The target is a PadR family transcriptional regulator from Flavobacterium.

Target sequence: MKPEEIISWIFLALGISSKNEAVGYERISQIADGINHAIPTHKEIQFSINWLISKNLVSKNDKKYSLSENGKILFSKSEIKSQILLSLWKELEHEIKLLNSDIA

Starting nanobody, numbered sequentially along the chain: QVQLVESGGGLVQAGGTLKLSCAASGSISYISITAWYRQAPGKQRELVASINIIGKPRYADSVKGRFTISKDNAENTLYLRMNSLKPEDTAVYYCKASVFSGADLYEYWGQGTQVTVSS

Backbone model:
Amino acid sequence: MKPEEIISWIFLALGISSKNEAVGYERISQIADGINHAIPTHKEIQFSINWLISKNLVSKNDKKYSLSENGKILFSKSEIKSQILLSLWKELEHEIKLLNSDIA
Amino acid sequence: QVQLVESGGGLVQAGGTLKLSCAASGSISYISITAWYRQAPGKQRELVASINIIGKPRYADSVKGRFTISKDNAENTLYLRMNSLKPEDTAVYYCKASVFSGADLYEYWGQGTQVTVSS
């Protein structure tokens, strides 16, 4: 998988799993596996979370993670377009590719 | 409530072909249908094939080269095309889905479709 596809996968897992409270790596991995029928590596989760924090989309508190205010806005914008999991994942990947350009 | 419906099973002679389908009845929001399992009489349920949401398939060794798993991107429908069927492929075939409700993950199984391969 390419980096933006991995990041969007983990972001989707966070958007689903952290609706009520911040979650740790184990919960993120469980939900990501449920989305894609594949267990993300620790490195994939760590890389994705670090990138998402650097873009102010994810907040960290004591080894737990949730969407920031900007992350919630981006997630909701994408959810309005589709709640079919593959379509939602690809919409988030599109948004992440836009943020990964040197323009931002 | 979500129900998974398998179809396409039946009786076929060895060497024959069948195509199984699995679709969710009801809402298709926040569902991922990604795997086929089978259970022969007196045996444990076993994974036959899986496909991740982006389309990468995996197969049990016993079916590699004969079975093809696929997914319809628009309809959230899972397929299994079974070629060169053997009597040992006789089983009830089940699809499995993950369903997200709020922050929670639930797994659902279909009721199954019988595949019978005669010698």

Every structure here is modelled, and every effect on binding is a computer's judgment of the modelled interface, not a measurement.

We begin with I28→T + S29→R in the nanobody's CDR1, a variant predicted to bind more tightly. T28 gives up the isoleucine's contact with target I84. Where S29 hydrogen-bonded to target Q83, the longer R29 reaches the backbone of target E79 and S82, and its own backbone pairs with that of target L85. This anchoring plausibly explains the gain, though the two mutations arrive together. The variant becomes the parent.

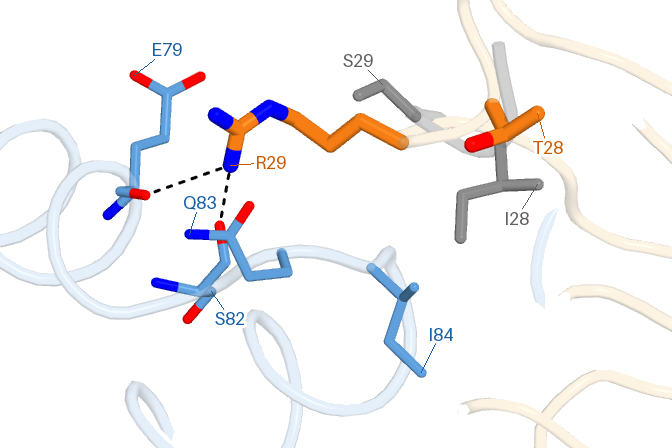
I28→T + S29→R near target E79, S82, Q83 and I84, with old side chains gray, new ones orange and target residues blue. The close-ups each come from a single predicted structure, whose polar contacts are dashed; some don't hold up in repeat predictions, and the text doesn't count them.

Next, I54→K + S101→V, in CDR2 and CDR3, ranks worse than the parent. I54 lay against target W89, whereas the lysine forms a salt bridge with target E5. Binder position 101 makes no lasting contact either way. Meanwhile, binder S32 and I33 both let go of target G34, which the new ion pair apparently fails to repay.

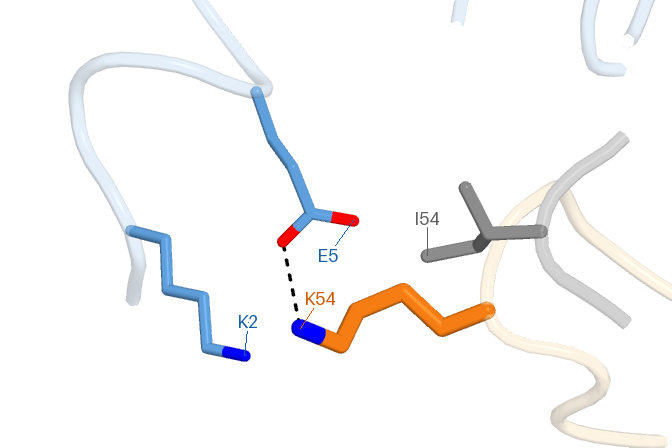
I54→K near target K2 and E5, with the old binder laid onto the new pose.

With I53→V + I54→K, the design comes out far behind in the prediction. The two isoleucines covered a hydrophobic patch of target I35, L85 and W89. With one shortened and the other charged, the model cannot place the nanobody reliably, so we have no new contacts to read.

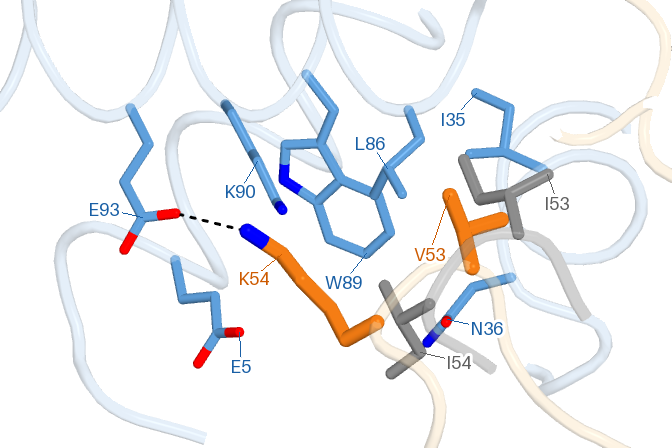
I53→V + I54→K near target E5, I35, L86 and W89.

I54→K on its own is predicted to bind more weakly. The contact with target W89 goes, the lysine only grazes target E5, and the nanobody shifts, again loosening CDR1 from target G34. So lysine alone is enough to cause a setback.

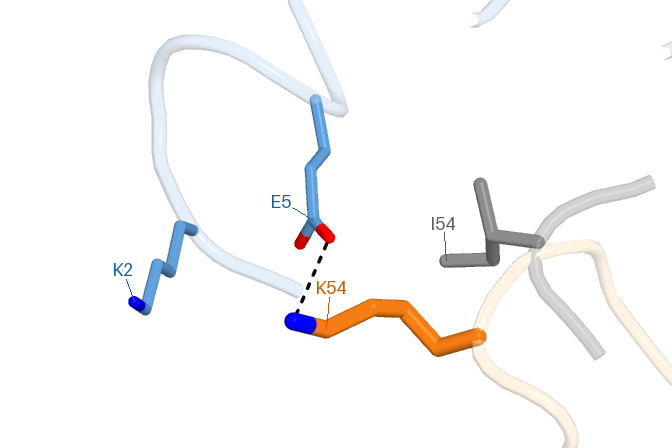
I54→K beside target K2 and E5, with the old binder overlaid on the new pose.

I33→A + F100→L is predicted to destabilize the complex. In CDR1, the alanine keeps target H37 but loses G34. In CDR3, F100 spanned target I16, I31, G34, I35 and L85, and leucine no longer reaches G34 or L85. Both smaller side chains seem to leave surface uncovered, and either could be responsible.

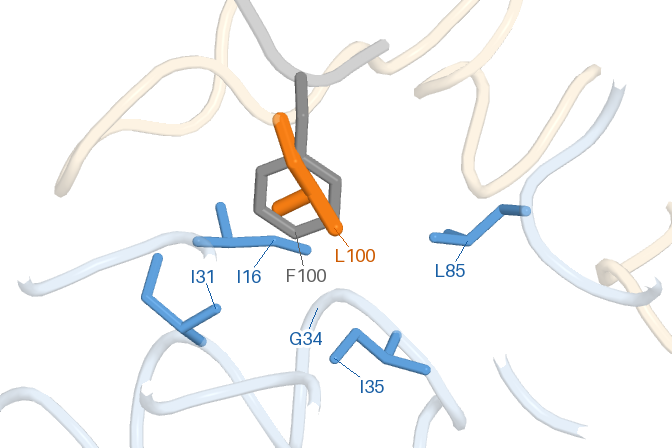
F100→L among target I16, I31, G34, I35 and L85.

Y106→V, in CDR3, ranks better. Neither side chain has a steady contact with the target, so the effect is presumably indirect. Binder R29 now leans on target Q83 and I84 and releases the backbone of E79, while binder S32 gains a hydrogen bond to the backbone of target I35. These exchanges offer no clear explanation. We carry V106 forward in the parent.

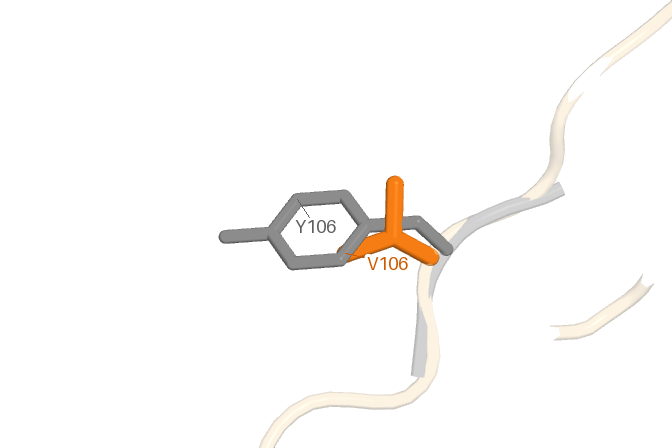
Y106→V, with no target residue near enough to draw.

Back in CDR2, I53→V + I54→L comes out ahead in the prediction. V53 keeps the isoleucine's contacts with target L85, L86 and W89 and adds I35, while L54 stays on W89. Both positions remain aliphatic, and the new shapes may simply fit this greasy patch more closely. We cannot split the credit, and both mutations join the parent.

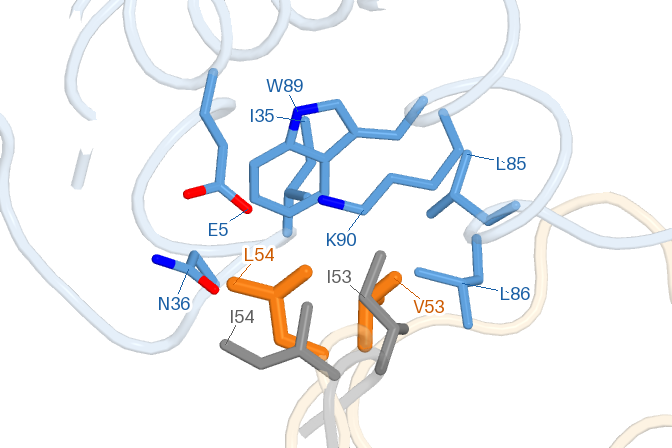
I53→V + I54→L against target I35, L85, L86 and W89.

From here, L54→K is predicted to bind much more weakly. Locally it looks attractive: the lysine keeps the leucine's contact with target W89, adds L86, and forms salt bridges with target E5 and E93. But binder R29 loses its backbone bonds to target S82 and L85, pairing instead with E79 near the like charge of target K19. The lysine seems to gain its partners at the expense of CDR1's seating.

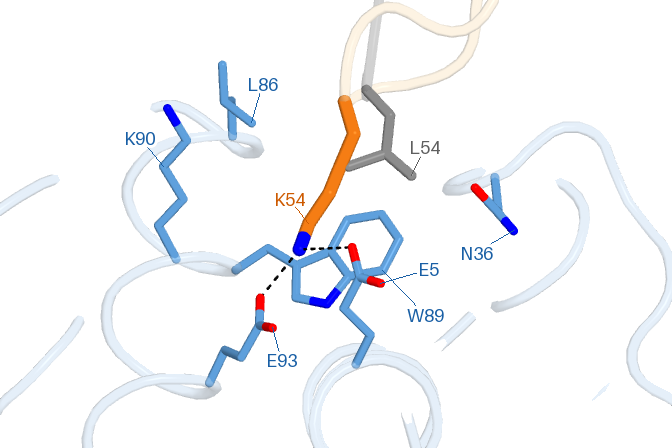
L54→K near target E5, L86, W89 and E93.

E107→P, in CDR3, ranks about level with the parent. Neither residue engages the target, and the loop appears to tolerate proline here. The parent keeps E107.

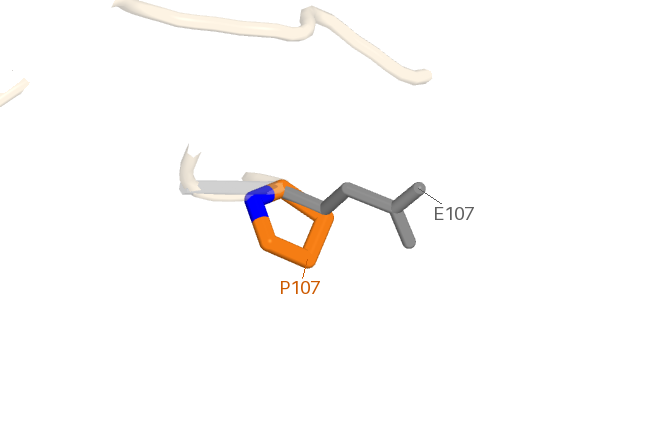
E107→P, with no target residue within drawing range.

L54→K + P57→A ranks far worse. Binder position 57, also in CDR2, stays clear of the target before and after. The lysine again touches target W89 and pairs with E5 and E93, and binder R29 again loses its bonds to target S82 and L85. Removing the nearby proline brings no rescue.

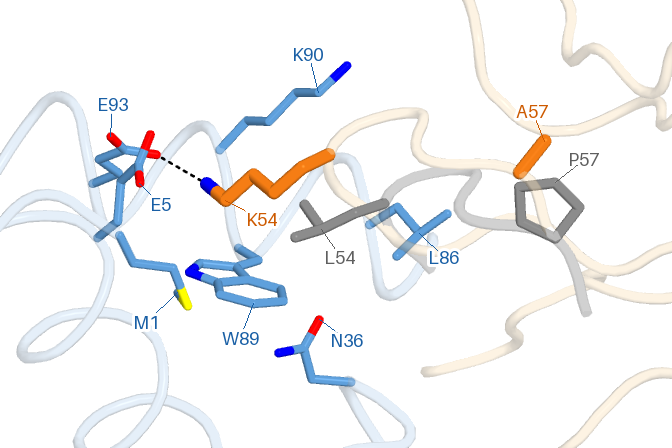
L54→K + P57→A, with target E5, L86, W89 and E93.

For L54→K + S101→V, the prediction is a strongly destabilized complex. The lysine trades target W89 for a salt bridge with E5, and binder position 101 still has no steady contact. Binder R29 and Y30 both come off target L85. Across these backgrounds, a positive charge at 54 goes with a disturbed CDR1, even when it finds an acidic partner.

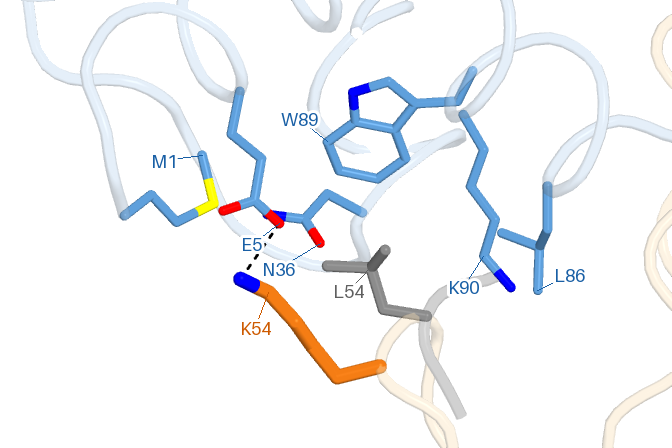
L54→K near target E5, L86 and W89.

I31→N + L54→G falls far behind in the prediction, with no dependable binding position. Glycine removes the side chain that met target W89. Binder I31 only brushed target L85, but it may help shape CDR1 in a way that polar asparagine cannot. Either change could account for the result.

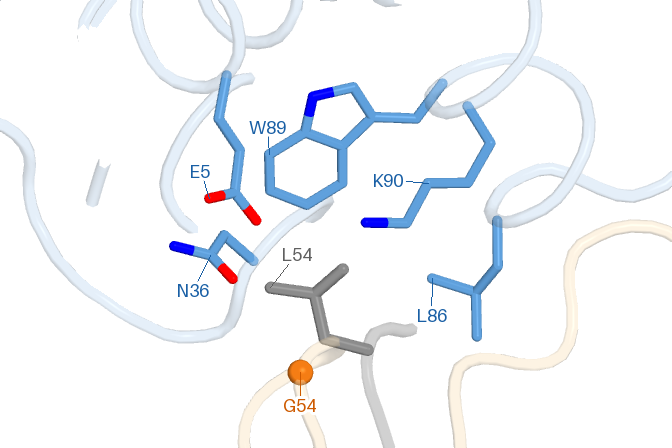
L54→G near target L86 and W89.

Turning to the heart of CDR1, R29→L + Y30→E is predicted to bind far more weakly, and the model finds no convincing arrangement. Leucine cannot make the arginine's side-chain hydrogen bond to the backbone of target S82. Y30 nestled against target I16, L85 and L88 and hydrogen-bonded to E79. Glutamate would put a negative charge among those hydrophobic residues and beside another acid, a likely mismatch.

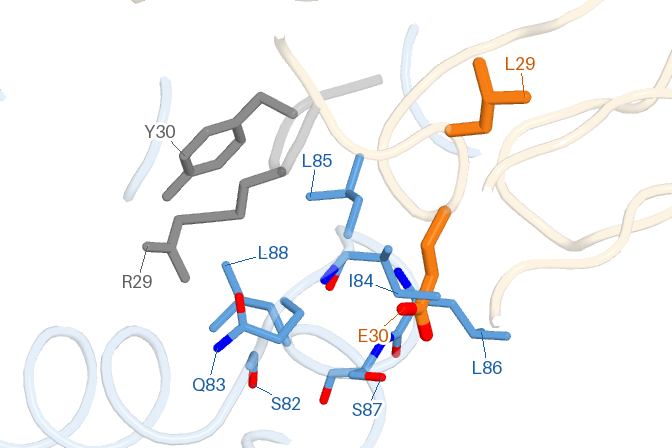
R29→L + Y30→E near target S82, Q83, I84, L85 and L88, with the variant laid onto the earlier design's pose.

R29→S + I33→Y ranks worse. Y33 touches target G34 and H37, just as isoleucine did. The restored serine retains only target Q83, dropping the arginine's contacts with S82, I84 and L85, and binder Y30 slips off target I16. That points toward position 29, although the tyrosine at 33 may contribute.

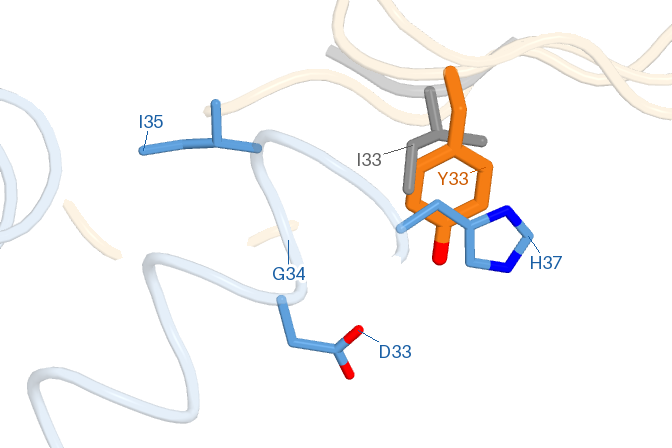
I33→Y beside target D33, G34, I35 and H37.

R29→H + F100→V is predicted to destabilize the complex severely, leaving the nanobody's placement uncertain. Histidine lacks the arginine's reach toward target S82, and valine is probably too small to span target I16, I31, I35 and L85 as phenylalanine did. Two anchors change at once, so we cannot apportion the loss.

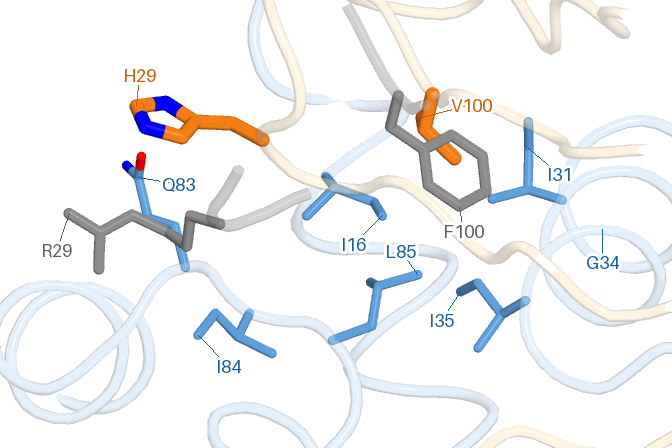
R29→H + F100→V near target I16, I31, I35, Q83, I84 and L85.

The single mutation S32→P ranks far worse and yields no trustworthy complex. The serine hydrogen-bonded to the backbone of target G34 and I35. Proline has neither a hydroxyl nor a backbone NH to offer, and its ring may force CDR1 out of shape.

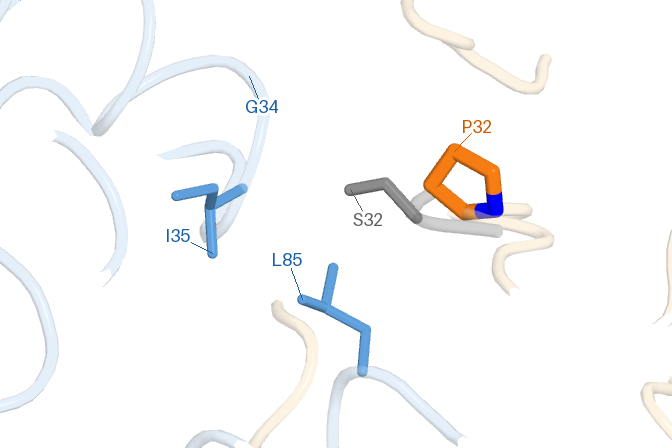
S32→P next to target G34, I35 and L85.

L54→F + F100→Y comes out far behind in the prediction, again without a well-defined binding mode. A ring at 54 may be too bulky where leucine met target W89. Tyrosine at 100 would bring a hydroxyl into the largely nonpolar site around target I16, I31, I35 and L85. Both explanations are plausible, and neither is tested separately.

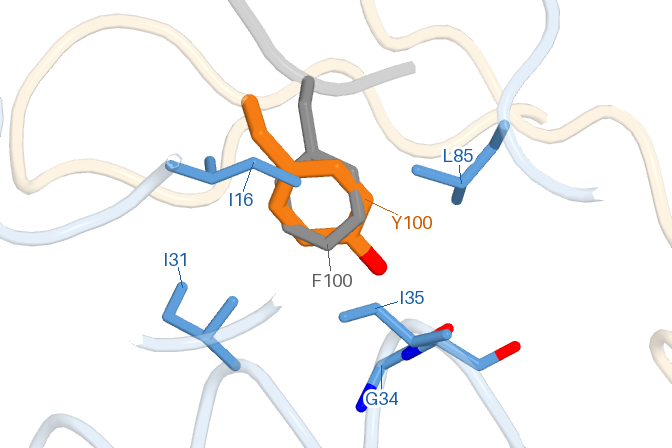
F100→Y amid target I16, I31, G34, I35 and L85.

With S32→G + S98→D, predicted binding is essentially unchanged. Glycine gives up the serine's hydrogen bonds and only skims target G34 and L85, while binder V53 gains a backbone bond with target I35 that may compensate. Position 98, in CDR3, has no steady contact as either residue. This suggests that proline's trouble at 32 lies more in its ring than in the missing hydroxyl. The parent stays as it is.

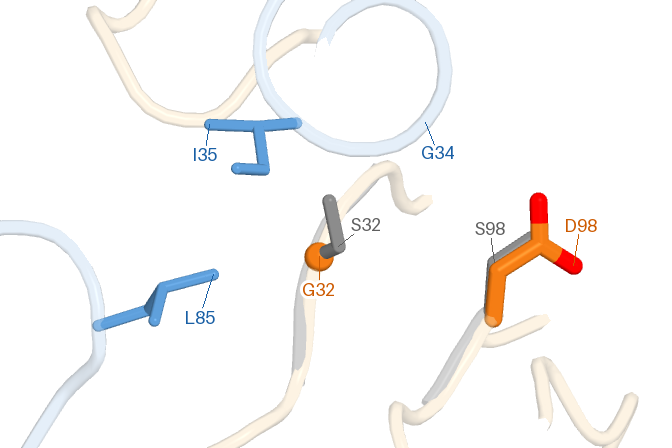
S32→G + S98→D, with target G34, I35 and L85.

I31→L + V53→I is predicted to bind much more weakly. L31, like the isoleucine before it, makes only glancing contact, and I53 keeps all the valine's partners while adding target N36. Yet binder R29 loses its bonds to target S82 and L85, and binder S32 its bond to target G34. Since earlier parents accommodated I53, the change at 31 may be reshaping CDR1, but the contacts do not settle this.

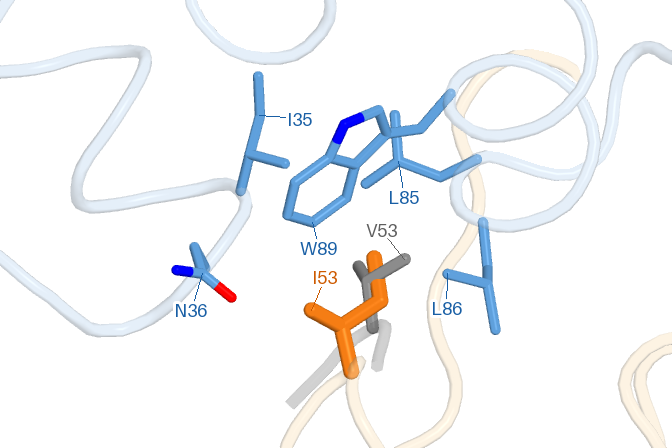
V53→I against target I35, N36, L85, L86 and W89.

The best design overall is therefore the parent carrying I28→T + S29→R + I53→V + I54→L + Y106→V. It ranks far better than the starting nanobody, and its interface is modelled with confidence.

Final sequence: QVQLVESGGGLVQAGGTLKLSCAASGSTRYISITAWYRQAPGKQRELVASINVLGKPRYADSVKGRFTISKDNAENTLYLRMNSLKPEDTAVYYCKASVFSGADLVEYWGQGTQVTVSS

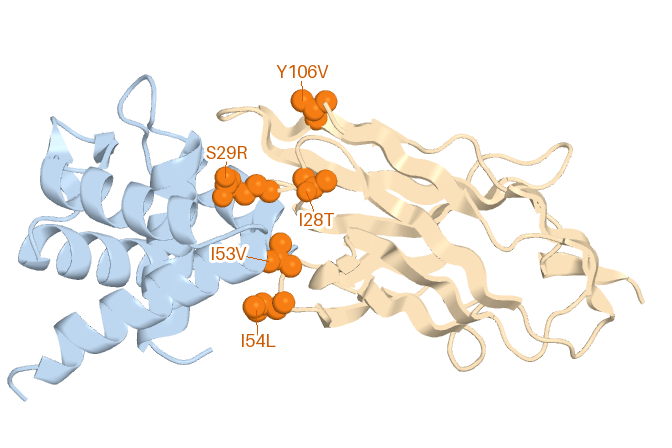
The whole final complex, with the target pale blue, the binder pale orange and the side chains that differ from the start as orange spheres.

So what does this target want? The predictions favor hydrophobic cover held in place by hydrogen bonds to the target's backbone. In CDR1, they favor arginine at 29, along target S82 to L85, and tyrosine at 30, with its ring against target I16, L85 and L88 and a hydrogen bond to E79. Position 32 suits a small residue beside target G34 and I35, and isoleucine remains the preferred choice at 31 and 33. In CDR2, they favor compact aliphatic side chains, V53 and L54, over the patch around target W89, with binder N52 hydrogen-bonded to target N36. In CDR3, they favor phenylalanine at 100, bridging target I16, I31, I35 and L85, and valine over tyrosine at 106, away from the interface.

The predictions argue most clearly against lysine at 54, however inviting the target's glutamates look, and against proline at 32. Replacing R29, Y30 or F100 also fares poorly, though always alongside another mutation. And a new local contact is a poor bargain in these models when CDR1 loses its hold on the target's backbone.